Side-chain swaps in a nanobody designed against a histidine phosphatase family protein

The target is a histidine phosphatase family protein from Rhodospirillales, or possibly one domain of it. Its site consists mainly of a strand and the loops beside it.

Target sequence: MLTATEFYFLRHGETDWNLQGRAQGQTDVPLNDRGRAQARAAQSLTKHLPITRICSSPLSRALETAEILQEALGCSLEVIEELRECSWGVCEGGSKGDWFQDWKSSLSNPVGAEPYEAFLKRALQGLNKALTYPGPVLIVAHGGVYWSVQKHAALGAEFDLPNTVPVRHEPPREGFPWWQASELDGYPRECNGIEQ

Starting nanobody (VHH): QVQLVESGGGLVQAGGSLRLSCAASGILSRINVMGWYRQAPGKERELVAGILLVNGSTYYADSVKGRFTISRDNAKNTVYLQMNSLKPEDTAVYYCAAIQIFLNLKDYWGQGTQVTVSS

All structures and binding effects here come from computation, not measurement. Numbering is sequential along each chain and follows no antibody scheme. Each round modifies the best design so far, called the reference, and is compared with it.

At the start, binder V33, L52 and Y59 surround target W178, to which binder S57 makes a hydrogen bond. Binder L47 meets target F176. In CDR3, I101 and L103 form backbone hydrogen bonds with target A181, and N104 bonds to the backbone of target E183.

Round 1 pairs V54K with F102R, a probable large impairment. In the reference, V54 of CDR2 rests on target A154 and G156, while F102 of CDR3 lies against target F159, V167 and A181 to E183. The variant cannot be placed with confidence. Positive charges may suit these partly nonpolar surfaces poorly, but neither swap is isolated.

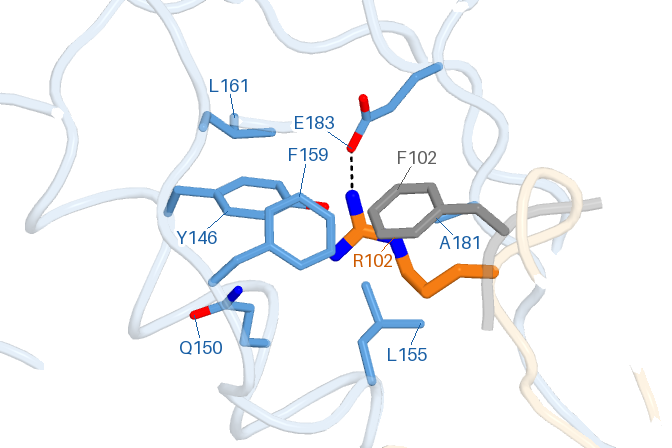
F102R near target Y146, L155, F159 and E183, with the old side chain gray, the new one orange and target residues blue. Each close-up shows one of several predicted models, with close polar atoms joined by dashes; only those that persist from model to model count as bonds in the text.

Should the binder carry V33A and F102R, as in round 2, its predicted affinity will fall sharply. A33 in CDR1 still touches target W178, but R102 keeps only target F159 among the phenylalanine's partners. The binder shifts, and its S57 loses the bond to W178. Arginine probably replaces a flat, nonpolar ring poorly, though the smaller alanine may contribute.

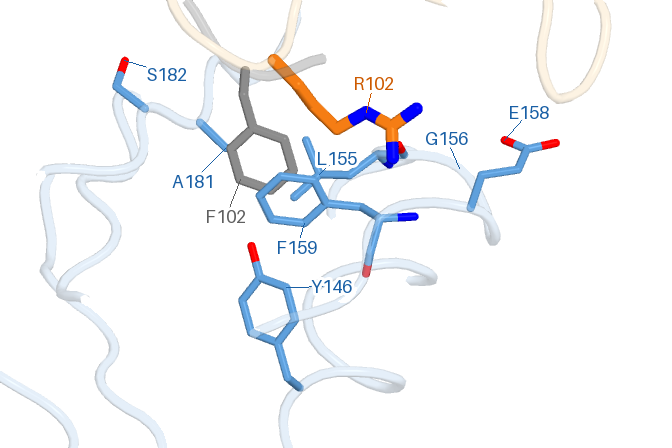
F102R among target Y146, L155, E158, F159 and A181.

Provided T58I and Q100R are present, as in round 3, the binder's hold is expected to tighten. Binder position 58 only grazes target W178 before and after, and position 100 has no lasting target contact either way. Binder I99 gains target F176, while binder F102 leaves target V167 and S182. These contacts do not clearly explain the gain. Both swaps enter the reference.

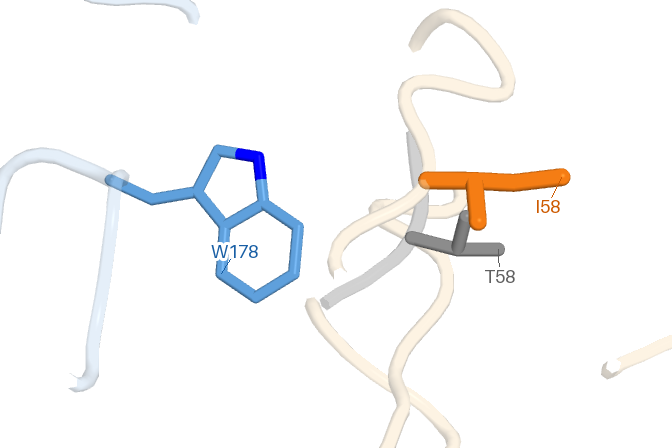
T58I beside target W178.

Round 4 combines S57R and N104H, with a large loss of binding predicted. R57 gives up the serine's hydrogen bond to target W178. H104 loses the asparagine's bond to the target E183 backbone and merely brushes S182. Binder Y59 also leaves target G175 and W178. Both positions may need short polar groups to reach their partners at the proper angle.

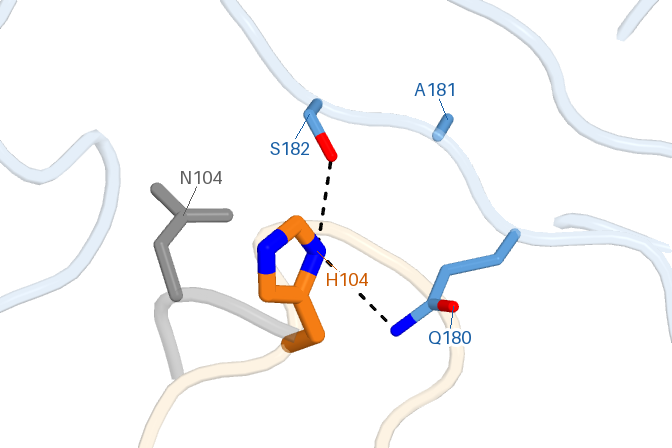
N104H near target Q180, A181 and S182, with the old binder laid onto the new pose.

Should the binder carry S57A alone, as in round 5, its computed affinity will drop steeply. Alanine lacks the hydroxyl of this CDR2 serine, and no reliable pose emerges. Since little else changes chemically, the hydrogen bond to target W178 probably helps position the binder.

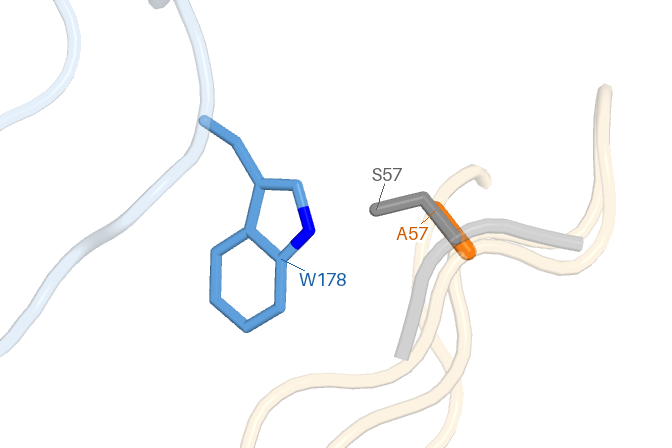
S57A beside target W178.

With L52V and I101V present in round 6, the modelled hold loosens greatly. V52 loses the leucine's contact with target W178 and only skims A154, and the bond from binder S57 to W178 disappears. V101 keeps its backbone bond to target A181 while trading Q180 for L155 and W178. Shortening position 52 may unsettle the tryptophan's surroundings, although the two effects cannot be separated.

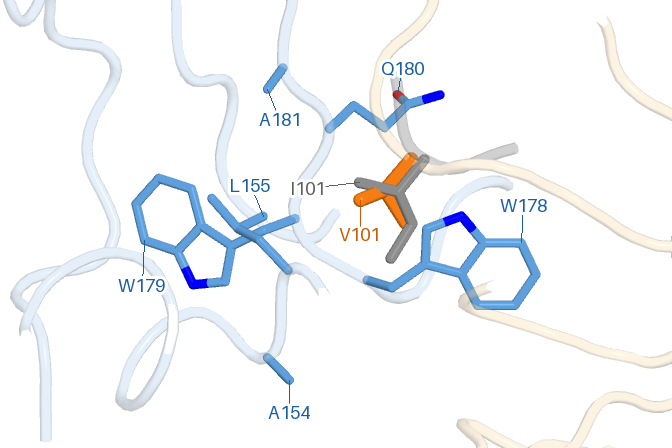
I101V among target L155, W178, Q180 and A181.

Round 7 introduces V54S and I101R, a probable severe impairment. S54 replaces nonpolar contact with target A154 by a hydrogen bond to its backbone. R101 bonds to the target L155 backbone and stays paired with A181, but binder N104 loses its bond to target E183. The new bonds may not repay the cost of stripping water from polar groups.

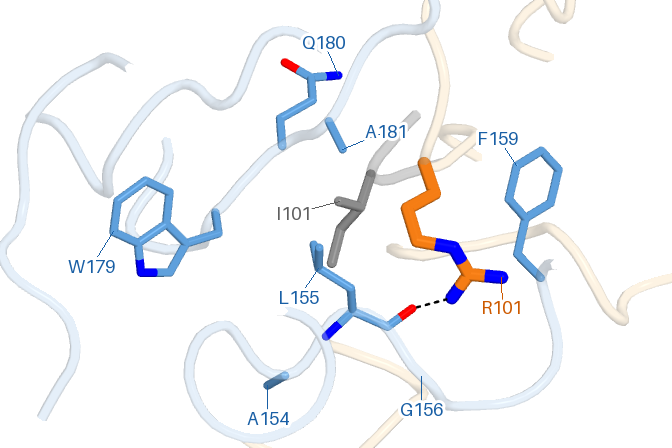
I101R among target A154, L155, F159 and A181.

Should the binder carry S57A and F102Y, as in round 8, its predicted affinity will fall. A57 loses target W178 and the pose moves. Y102 keeps the ring's contacts with target F159 and A181 and adds a hydrogen bond to E183. The loss is milder than with S57A alone, suggesting that tyrosine partly compensates.

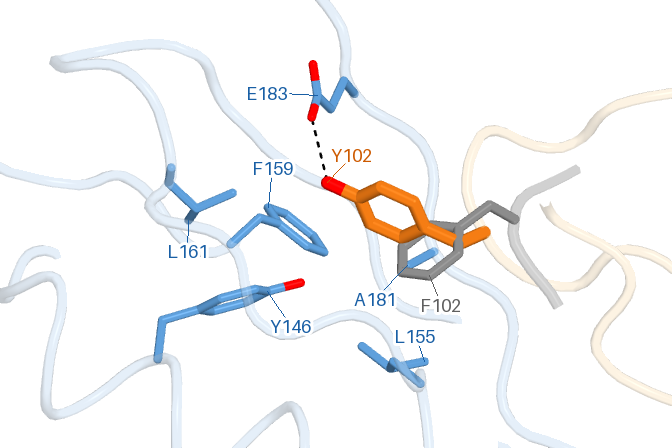
F102Y among target Y146, F159, A181 and E183.

Provided V33I and L103W are present, as in round 9, the hold is expected to loosen. I33 reaches target F176 as well as W178, while binder I99 loses F176, perhaps through crowding. W103 keeps the leucine's contact with target Q180 and its backbone bond to A181, so the extra bulk brings no evident benefit.

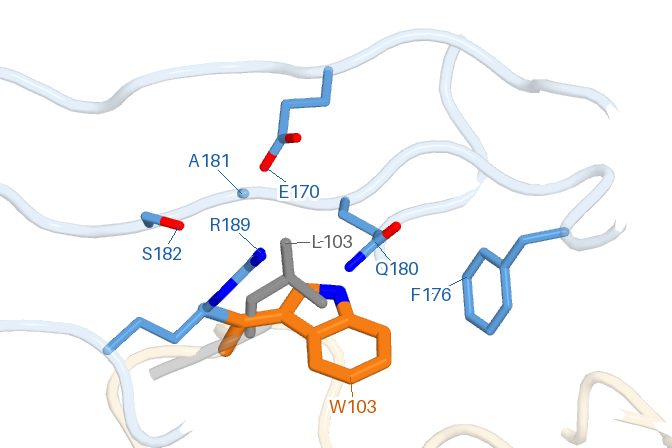
L103W near target E170, Q180, A181 and R189.

Round 10 joins V33A to I101R, with a major impairment likely. In the reference, V33 lies against target W178, and I101 rests on target Q180 while bonding to A181. The variant has no dependable pose. Each swap has already appeared in a much poorer design, which fits a need for nonpolar bulk, but neither is tested alone.

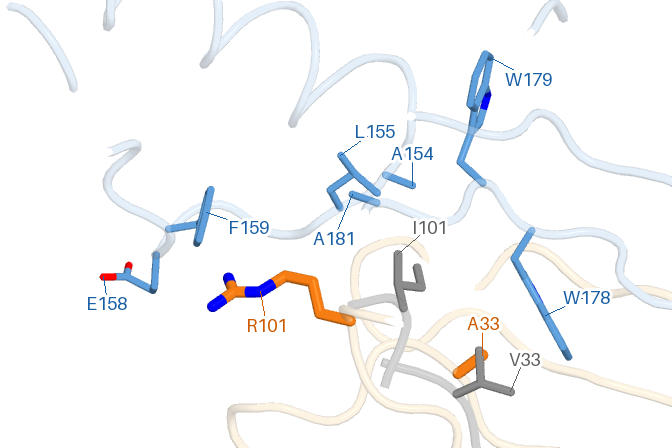
I101R and V33A near target L155, F159, W178 and A181.

Should the binder carry I101N and F102R, as in round 11, its computed affinity will decline. N101 bonds to the target A181 backbone, but R102 leaves target F159 and only brushes the strand. The binder shifts, breaking the bonds from its L103 and N104 to target A181 and E183. The original nonpolar side chains probably help keep CDR3 aligned with that strand.

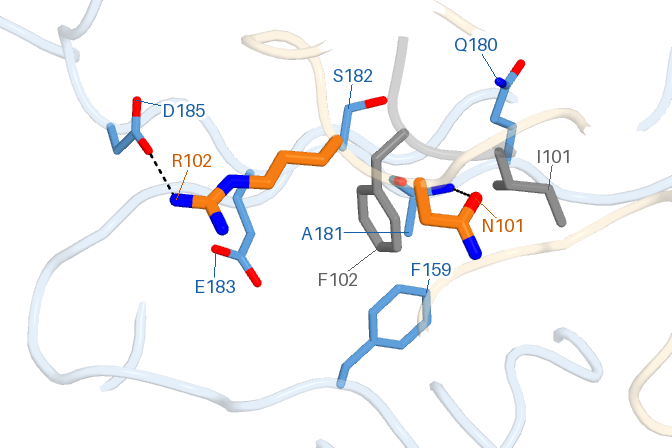
F102R and I101N near target F159 and Q180 to E183, with the old binder laid onto the new pose.

With I51D and R100P present in round 12, the predicted hold weakens. Binder position 51 still only grazes target W178, and position 100 still has no steady partner. CDR3 even gains contacts with target F159, V167 and R189, so the interface does not explain the loss. Aspartate may disturb the nanobody's core, or proline may strain the loop.

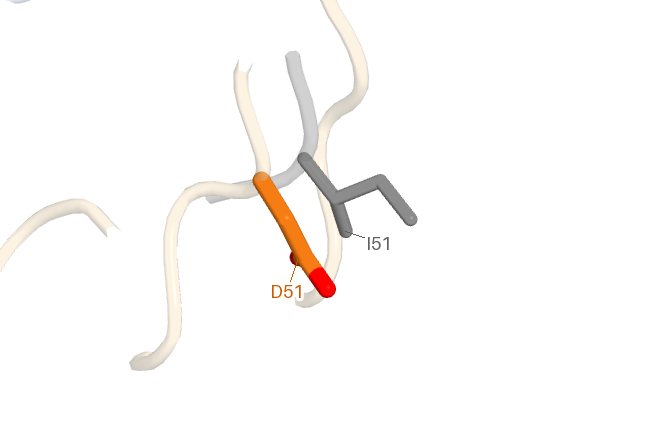
I51D, with no target residue close enough to be drawn.

Round 13 makes the single swap G50D, a probable large impairment. Binder G50 lies at the edge of contact with target W178, and the variant cannot be positioned reliably. A carboxylate is plausibly both crowded and poorly hydrated beside the indole ring.

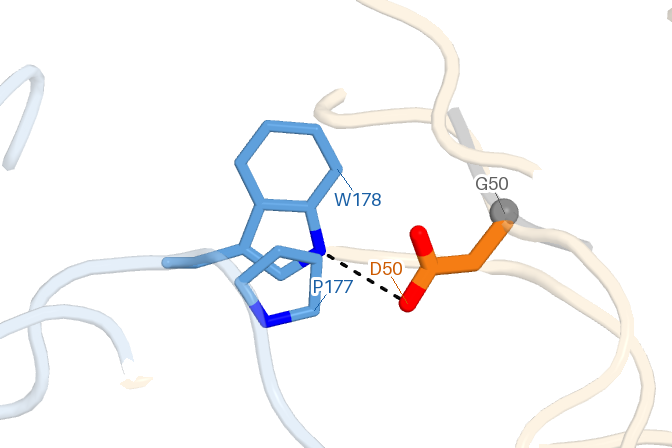
G50D beside target P177 and W178.

Should the binder carry L52F and N104E, as in round 14, its expected affinity will fall sharply. The swaps alter the leucine that meets target W178 and the asparagine that bonds to the target E183 backbone, and no trustworthy pose results. Phenylalanine might crowd W178, glutamate might repel E183, or both.

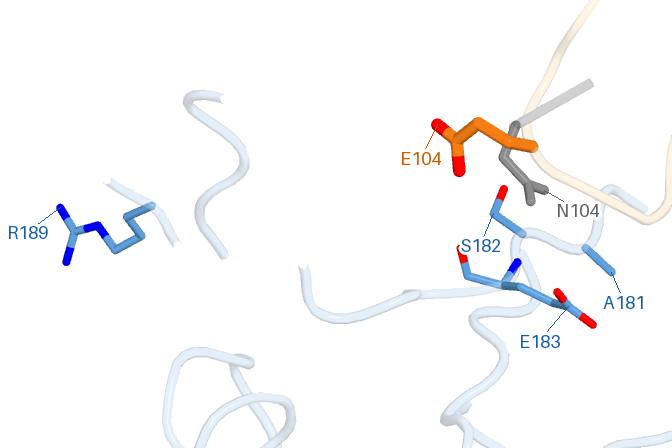
N104E near target A181, S182, E183 and R189.

Provided G50V is present, as in round 15, the modelled hold will loosen greatly. V50 presses on target W178, which glycine scarcely reached, but the binder moves. Its S57 loses the bond to W178, and its L47 and Y59 leave target F176 and G175, respectively. Since charged and nonpolar replacements both fare badly, the likely problem is lack of room.

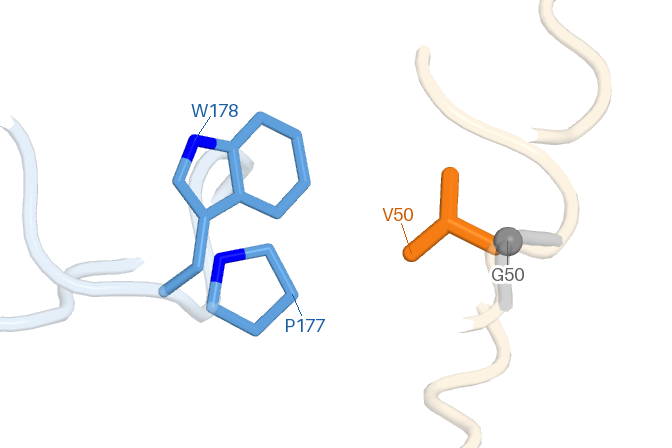
G50V beside target P177 and W178.

Round 16 makes the swap R30S, a probable improvement. R30 in CDR1 has only a glancing contact with target E158, and S30 has no steady partner. Elsewhere, binder I101 gains target F176. Removing a long, flexible side chain may let the loops settle, though the contacts show no direct cause. The swap enters the reference.

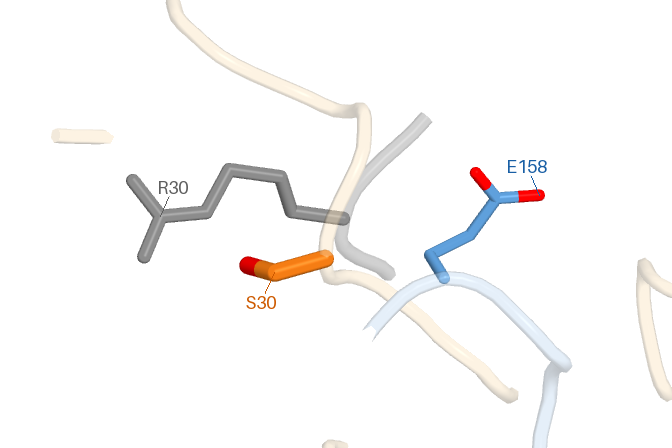
R30S near target E158.

The best design overall carries R30S, T58I and Q100R, and is predicted to bind far better than the starting nanobody.

Final sequence: QVQLVESGGGLVQAGGSLRLSCAASGILSSINVMGWYRQAPGKERELVAGILLVNGSIYYADSVKGRFTISRDNAKNTVYLQMNSLKPEDTAVYYCAAIRIFLNLKDYWGQGTQVTVSS

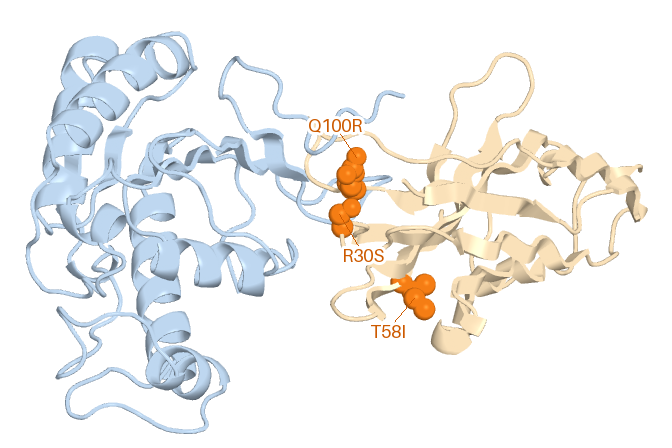
The whole final complex, with the target pale blue, the binder pale orange and the side chains that differ from the start as orange spheres.

The predictions favor a binder that fits closely around target W178. On the binder, this means glycine at 50 to leave room, serine at 57 for its hydrogen bond, medium aliphatic side chains at 33 and 52, and the ring of Y59. Binder L47, I99 and I101 cover nearby target F176, and binder V54 supplies a small nonpolar contact with target A154.

They also favor a CDR3 aligned with the target strand. Nonpolar I101 and L103 pair through their backbones with target A181, an aromatic ring at binder 102 lies against target L155 and F159, and the short, neutral binder N104 bonds to the target E183 backbone.

Designs that add charge at these contacts, crowd W178 or remove the S57 hydroxyl are disfavored, although among these positions only 50 and 57 are tested by single swaps. Extra contacts alone are a poor guide. The predicted gains come from swaps at positions that hardly touch the target, with the fit around W178 and the strand pairing left intact.